Q: What is the target, and where is the site?

A: It is a rubredoxin-like domain-containing protein from Bacillaceae, possibly just one domain of it. The site spans strands and loops, mixing acidic side chains with hydrophobic ones. All structures and binding outcomes here are computed predictions, not experimental measurements.

Q: The target sequence is: MLSYRFRKEYYYCSSCDEQFTTDELDGSVEPEWYCPKCKENLDIFALDKDEKLVVQRKYPEDLVVGDRIYVVGYGYHGIHKLMNKNKIKKGYALSLLEHGRLEVAKDQWLNIHEGTWNPSNTSIDLNI

The starting binder, a nanobody, is: QVQLQESGGGLVQPGGSLRLSCAASGRTSRIREMSWFRQAPGKEREFVAVAKWKSGKTFYADSVQGRFTVSRDDAKNTVYLQMNSLKPEDTAVYYCAIAEGYSDDPDYQYWGQGTQVTVSA

Numbering runs sequentially along each chain, not by an antibody scheme. What does swapping the binder's K to Q at position 52, in CDR2, do?

A: The starting design is our template, meaning the best design so far. It has no reliable pose, so K52 has no contacts to assign. The swap is disfavored by the calculation. The variant cannot be placed reliably either, leaving the reason unclear.

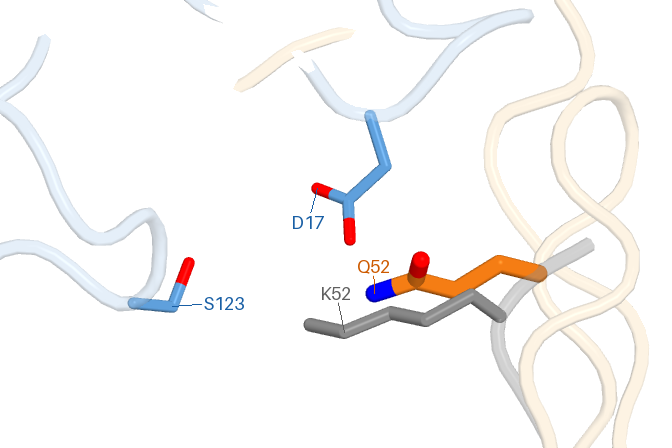
K to Q at position 52, with the old side chain in gray, the new one in orange, and target D17 and S123 in blue. The close-ups each come from a single predicted structure, whose polar contacts are dashed; a bond that most other predictions lack is treated as absent in the text.

Q: What about S to Y at position 103, in CDR3?

A: S103 likewise has no known partners. Predicted affinity falls, and no dependable pose emerges to explain why.

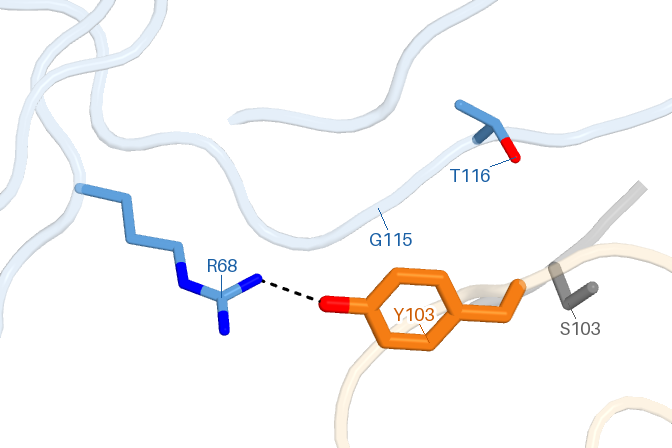
S to Y at position 103, with target R68, G115 and T116.

Q: And S to W at position 103?

A: Replacing the same serine is disfavored again, and the pose stays uncertain. Both aromatics fare worse, so this position may prefer a small side chain.

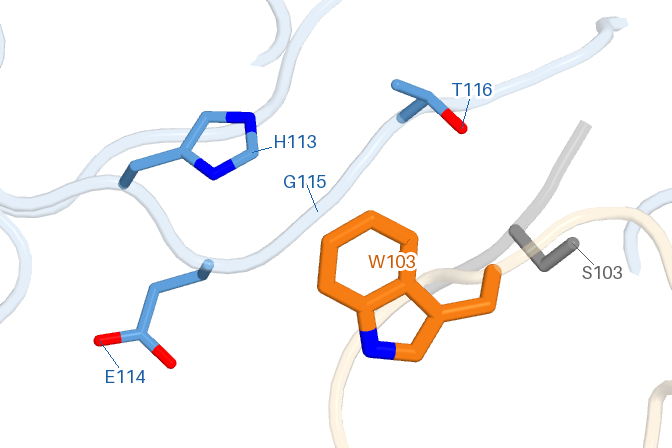
S to W at position 103, with target H113 through T116.

Q: Suppose we combine E to Y at position 33 in CDR1 with G to R at position 101 and Q to D at position 109 in CDR3?

A: None of the old residues has an assignable contact. Predicted affinity rises, and this variant becomes the template. There is now a credible pose, with Y33 against target L126. R101 lies along target R68, E114 and G115 and hydrogen-bonds to H113, despite R68's like charge. D109 has no lasting contact. The new CDR1 and CDR3 contacts may help, but this variant cannot apportion credit.

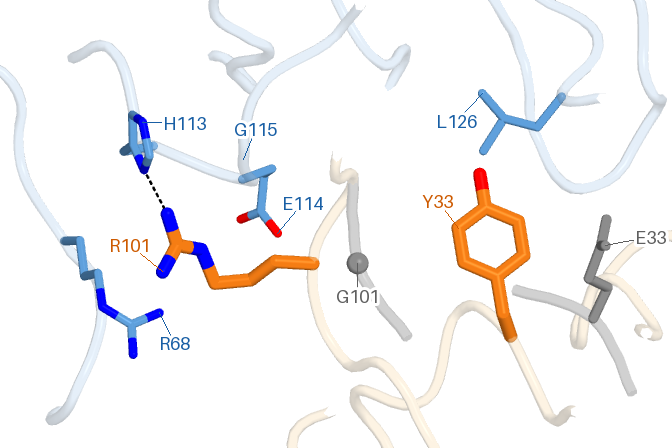
G to R at position 101 and E to Y at position 33, with target R68, H113, E114, G115 and L126.

Q: What happens with R to G at position 101 alone?

A: That removes the side chain touching target R68 and H113 through G115. The calculation disfavors it, and the pose becomes uncertain. Y33 and D109 are therefore not enough by themselves. Arginine probably helps through its contacts, or by making the loop less flexible than glycine does.

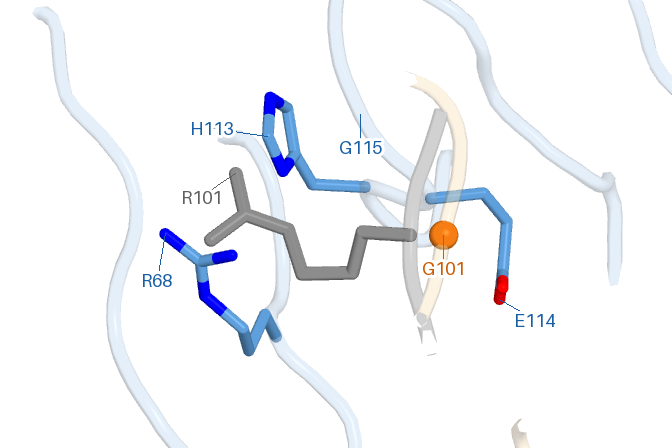
R to G at position 101, with target R68, H113, E114 and G115.

Q: How does K to H at position 57, in CDR2, fare?

A: K57 rests against target D125 and forms a salt bridge with it. With histidine, predicted affinity falls. H57 finds no stable partner, the pose shifts, and binder K54 loses its salt bridge to target E40. A shorter, mostly neutral side chain probably suits this acidic patch less well.

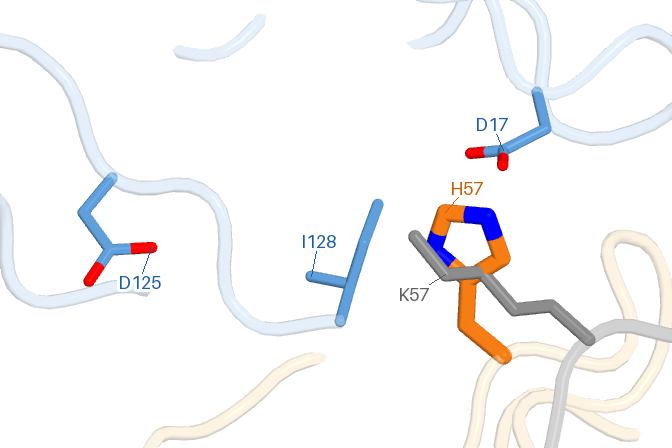
K to H at position 57, with target D17, D125 and I128.

Q: And R to P at position 32, in CDR1?

A: R32 forms salt bridges with target D43 and E114. This swap is strongly disfavored, and the binder can no longer be placed with confidence. Proline both removes the charge and restricts the backbone, so the lost bridges need not be the cause.

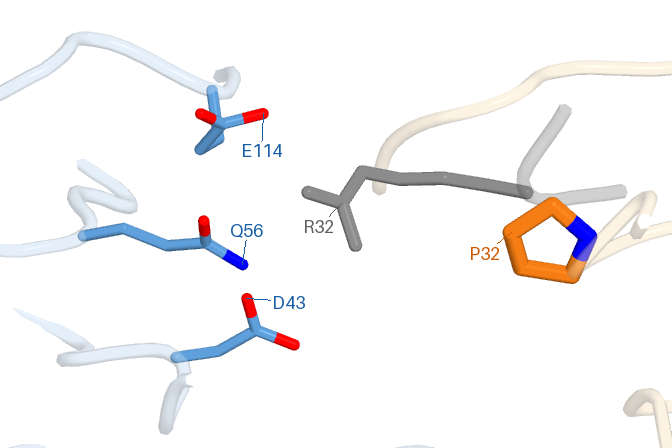
R to P at position 32, with target D43, Q56 and E114.

Q: What about R to H at position 32, K to R at position 57 and Y to P at position 102 together?

A: R32 and K57 make the salt bridges just described. Y102, in CDR3, nestles against target D43, F45, V54 and G115 and hydrogen-bonds to D43, while its backbone pairs with those of E114 and T116. Predicted affinity falls sharply, leaving no trustworthy pose. Proline lacks both the aromatic ring and a backbone NH, making it a plausible culprit, but the swaps are not separated.

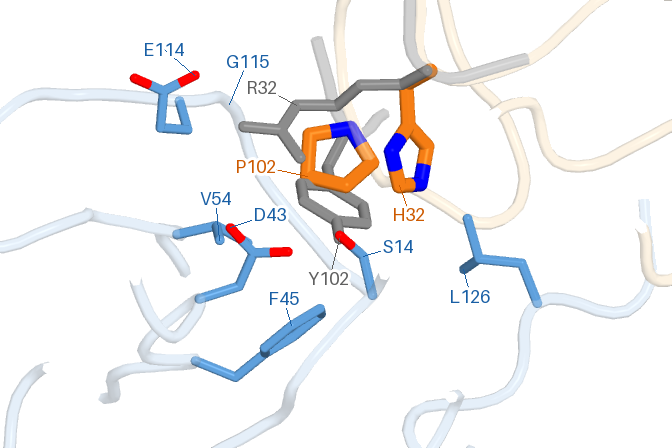
Y to P at position 102 and R to H at position 32, overlaid on the template's pose, with target residues including D43, F45, V54 and E114.

Q: What does P to G at position 106, in CDR3, do?

A: P106 has no persistent contact with the target. The swap is favored by the calculation and joins the template. G106 has none either, but binder K52 now touches target I124, and binder D104 settles against target T116. A freer backbone may let the loop fit better.

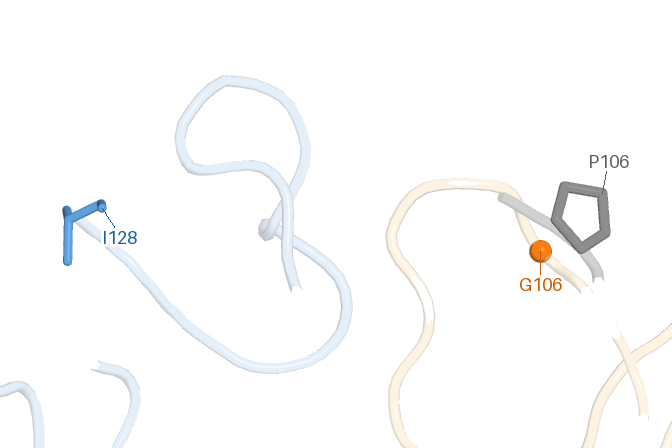
P to G at position 106, with target I128.

Q: And D to E at position 104, in the same loop?

A: D104 hydrogen-bonds to target T116 and sits against T116, W117 and N118. Predicted affinity rises, so E104 is carried forward. It keeps those neighbors and trades a side-chain hydrogen bond to T116 for one between backbones. The longer side chain may let the main chains align while preserving the charge.

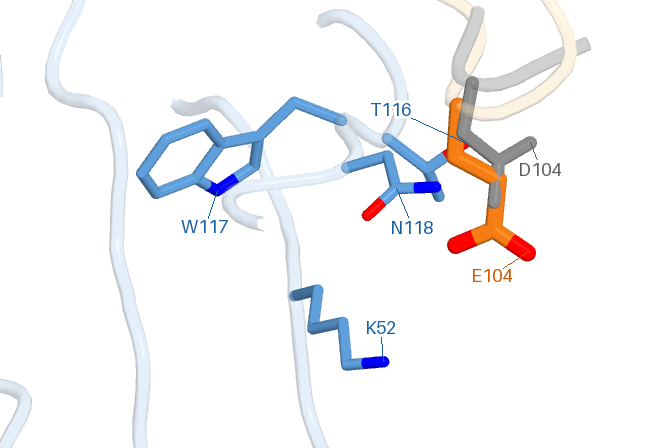
D to E at position 104, with the target's K52, T116, W117 and N118.

Q: What about Y to L at position 102?

A: Y102 touches target D43, F45, V54, E114 and G115, with its hydrogen bonds as before. The calculation strongly disfavors leucine, and the pose is no longer dependable. Leucine can still make backbone hydrogen bonds, so tyrosine's ring, its hydroxyl or both seem important.

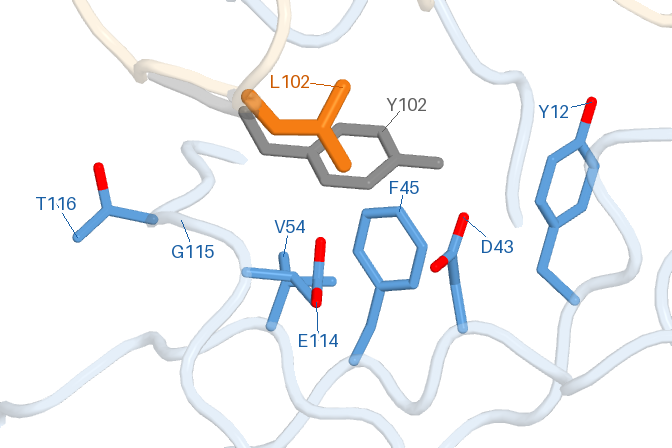
Y to L at position 102, with target residues including Y12, D43, F45 and V54.

Q: Suppose we make Y to E at position 33, R to G at position 101 and E to D at position 104?

A: In this template, Y33 lies against target I124 and D125 and hydrogen-bonds to D125. R101 meets target R68 and H113 through G115, and E104 meets target T116 through N118. Predicted affinity falls steeply, with no clear pose remaining. That fits the earlier single swaps at 101 and 104. E33 might also repel target D125, but its share is unknown.

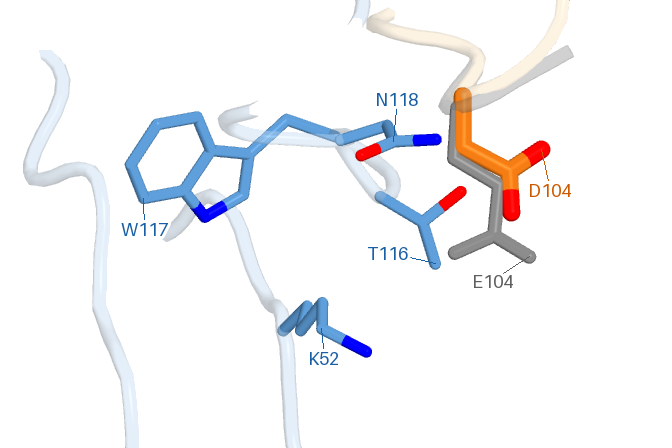
E to D at position 104, with the target's K52, T116, W117 and N118.

Q: How does R to L at position 32 fare?

A: R32 still bridges to target D43 and E114, and leans on E114. Leucine is favored by the calculation and enters the template. L32 makes no sustained contact, but binder R30 gains a salt bridge to target D43 and a hydrogen bond to target S14. A neighboring arginine apparently takes over, which suggests that proline's problem here is backbone shape more than lost charge.

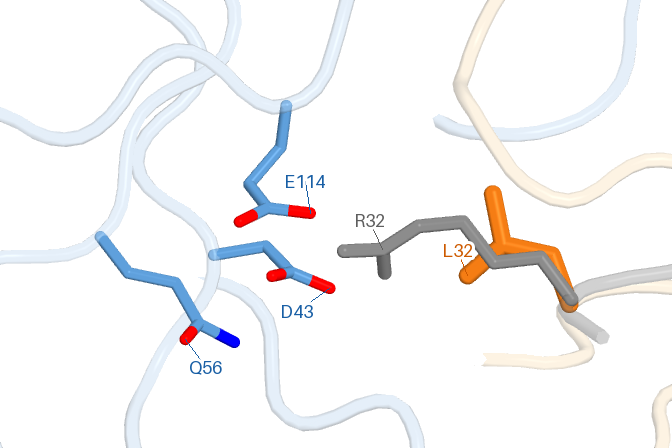
R to L at position 32, with target D43, Q56 and E114.

Q: With L32 in place, what does Y to L at position 102 do?

A: Y102 retains its contacts around target D43, F45 and V54, and its backbone pairing. Once more predicted affinity falls a long way, and the placement is uncertain. The preference for tyrosine appears to hold with either residue at 32.

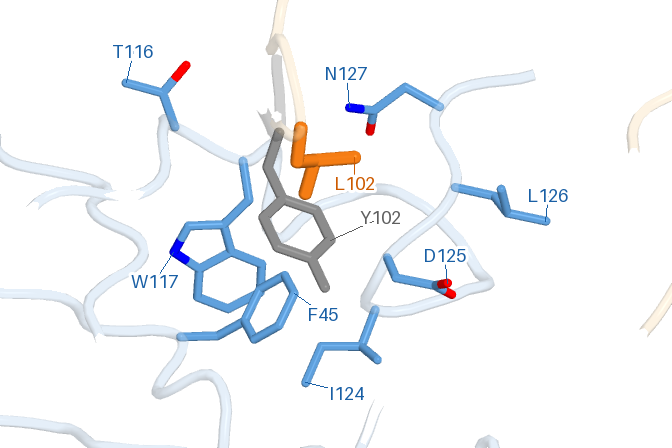
Y to L at position 102, overlaid on the template's pose, with target F45, T116, W117 and I124 through N127.

Q: And S to A at position 55 and F to P at position 59 in CDR2, with D to A at position 105 in CDR3?

A: S55 shares a backbone hydrogen bond with target S14 and touches target D17. F59 rests on target L126, while D105 has no regular partner. The combination is heavily disfavored. A55 still touches D17 but loses the hydrogen bond, and neither P59 nor A105 holds a contact. Losing that bond or the hydrophobic contact could matter, as could strain from proline, but no swap is isolated.

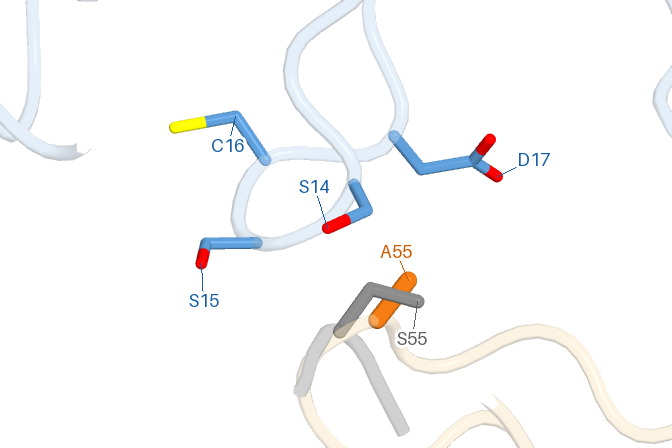
S to A at position 55, with target S14, S15, C16 and D17.

Q: Which design is best overall?

A: It is the template carrying L32, Y33, R101, E104, G106 and D109. Its predicted affinity is far above the starting design's, and its interface is modelled with confidence.

Its sequence is: QVQLQESGGGLVQPGGSLRLSCAASGRTSRILYMSWFRQAPGKEREFVAVAKWKSGKTFYADSVQGRFTVSRDDAKNTVYLQMNSLKPEDTAVYYCAIAERYSEDGDYDYWGQGTQVTVSA

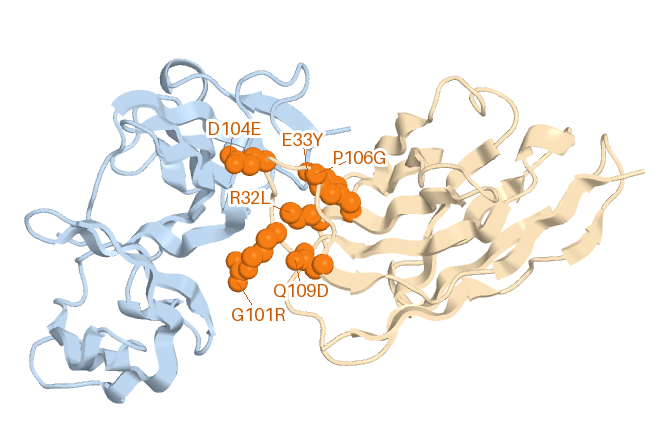
The final complex, with the target in pale blue, the binder in pale orange, and side chains that differ from the start as orange spheres.

Q: What does this target want from a binder?

A: The predictions favor a CDR3 whose backbone at 102 to 104 pairs with the target strand at E114 and T116. Along that loop they prefer arginine at 101, tyrosine at 102 against target D43, F45 and V54, glutamate at 104 and flexible glycine at 106. Serine beats large aromatics at 103, though that comparison comes only from the starting design.

Around this core, the modelled interface matches positive side chains to target acids: binder R30 with D43 and E114, K52 with D17 and D125, K54 with E40, and K57 with D17. Binder S55 adds a backbone hydrogen bond to target S14, while F59 and framework F47 cover target L126 and I128, respectively. Position 32 needs no charge, and leucine is favored there.

The predictions argue against glutamine at 52, histidine at 57, glycine at 101, leucine at 102 and proline at 32. Prolines at 59 and 102 are suspect too, though they appear only alongside other swaps.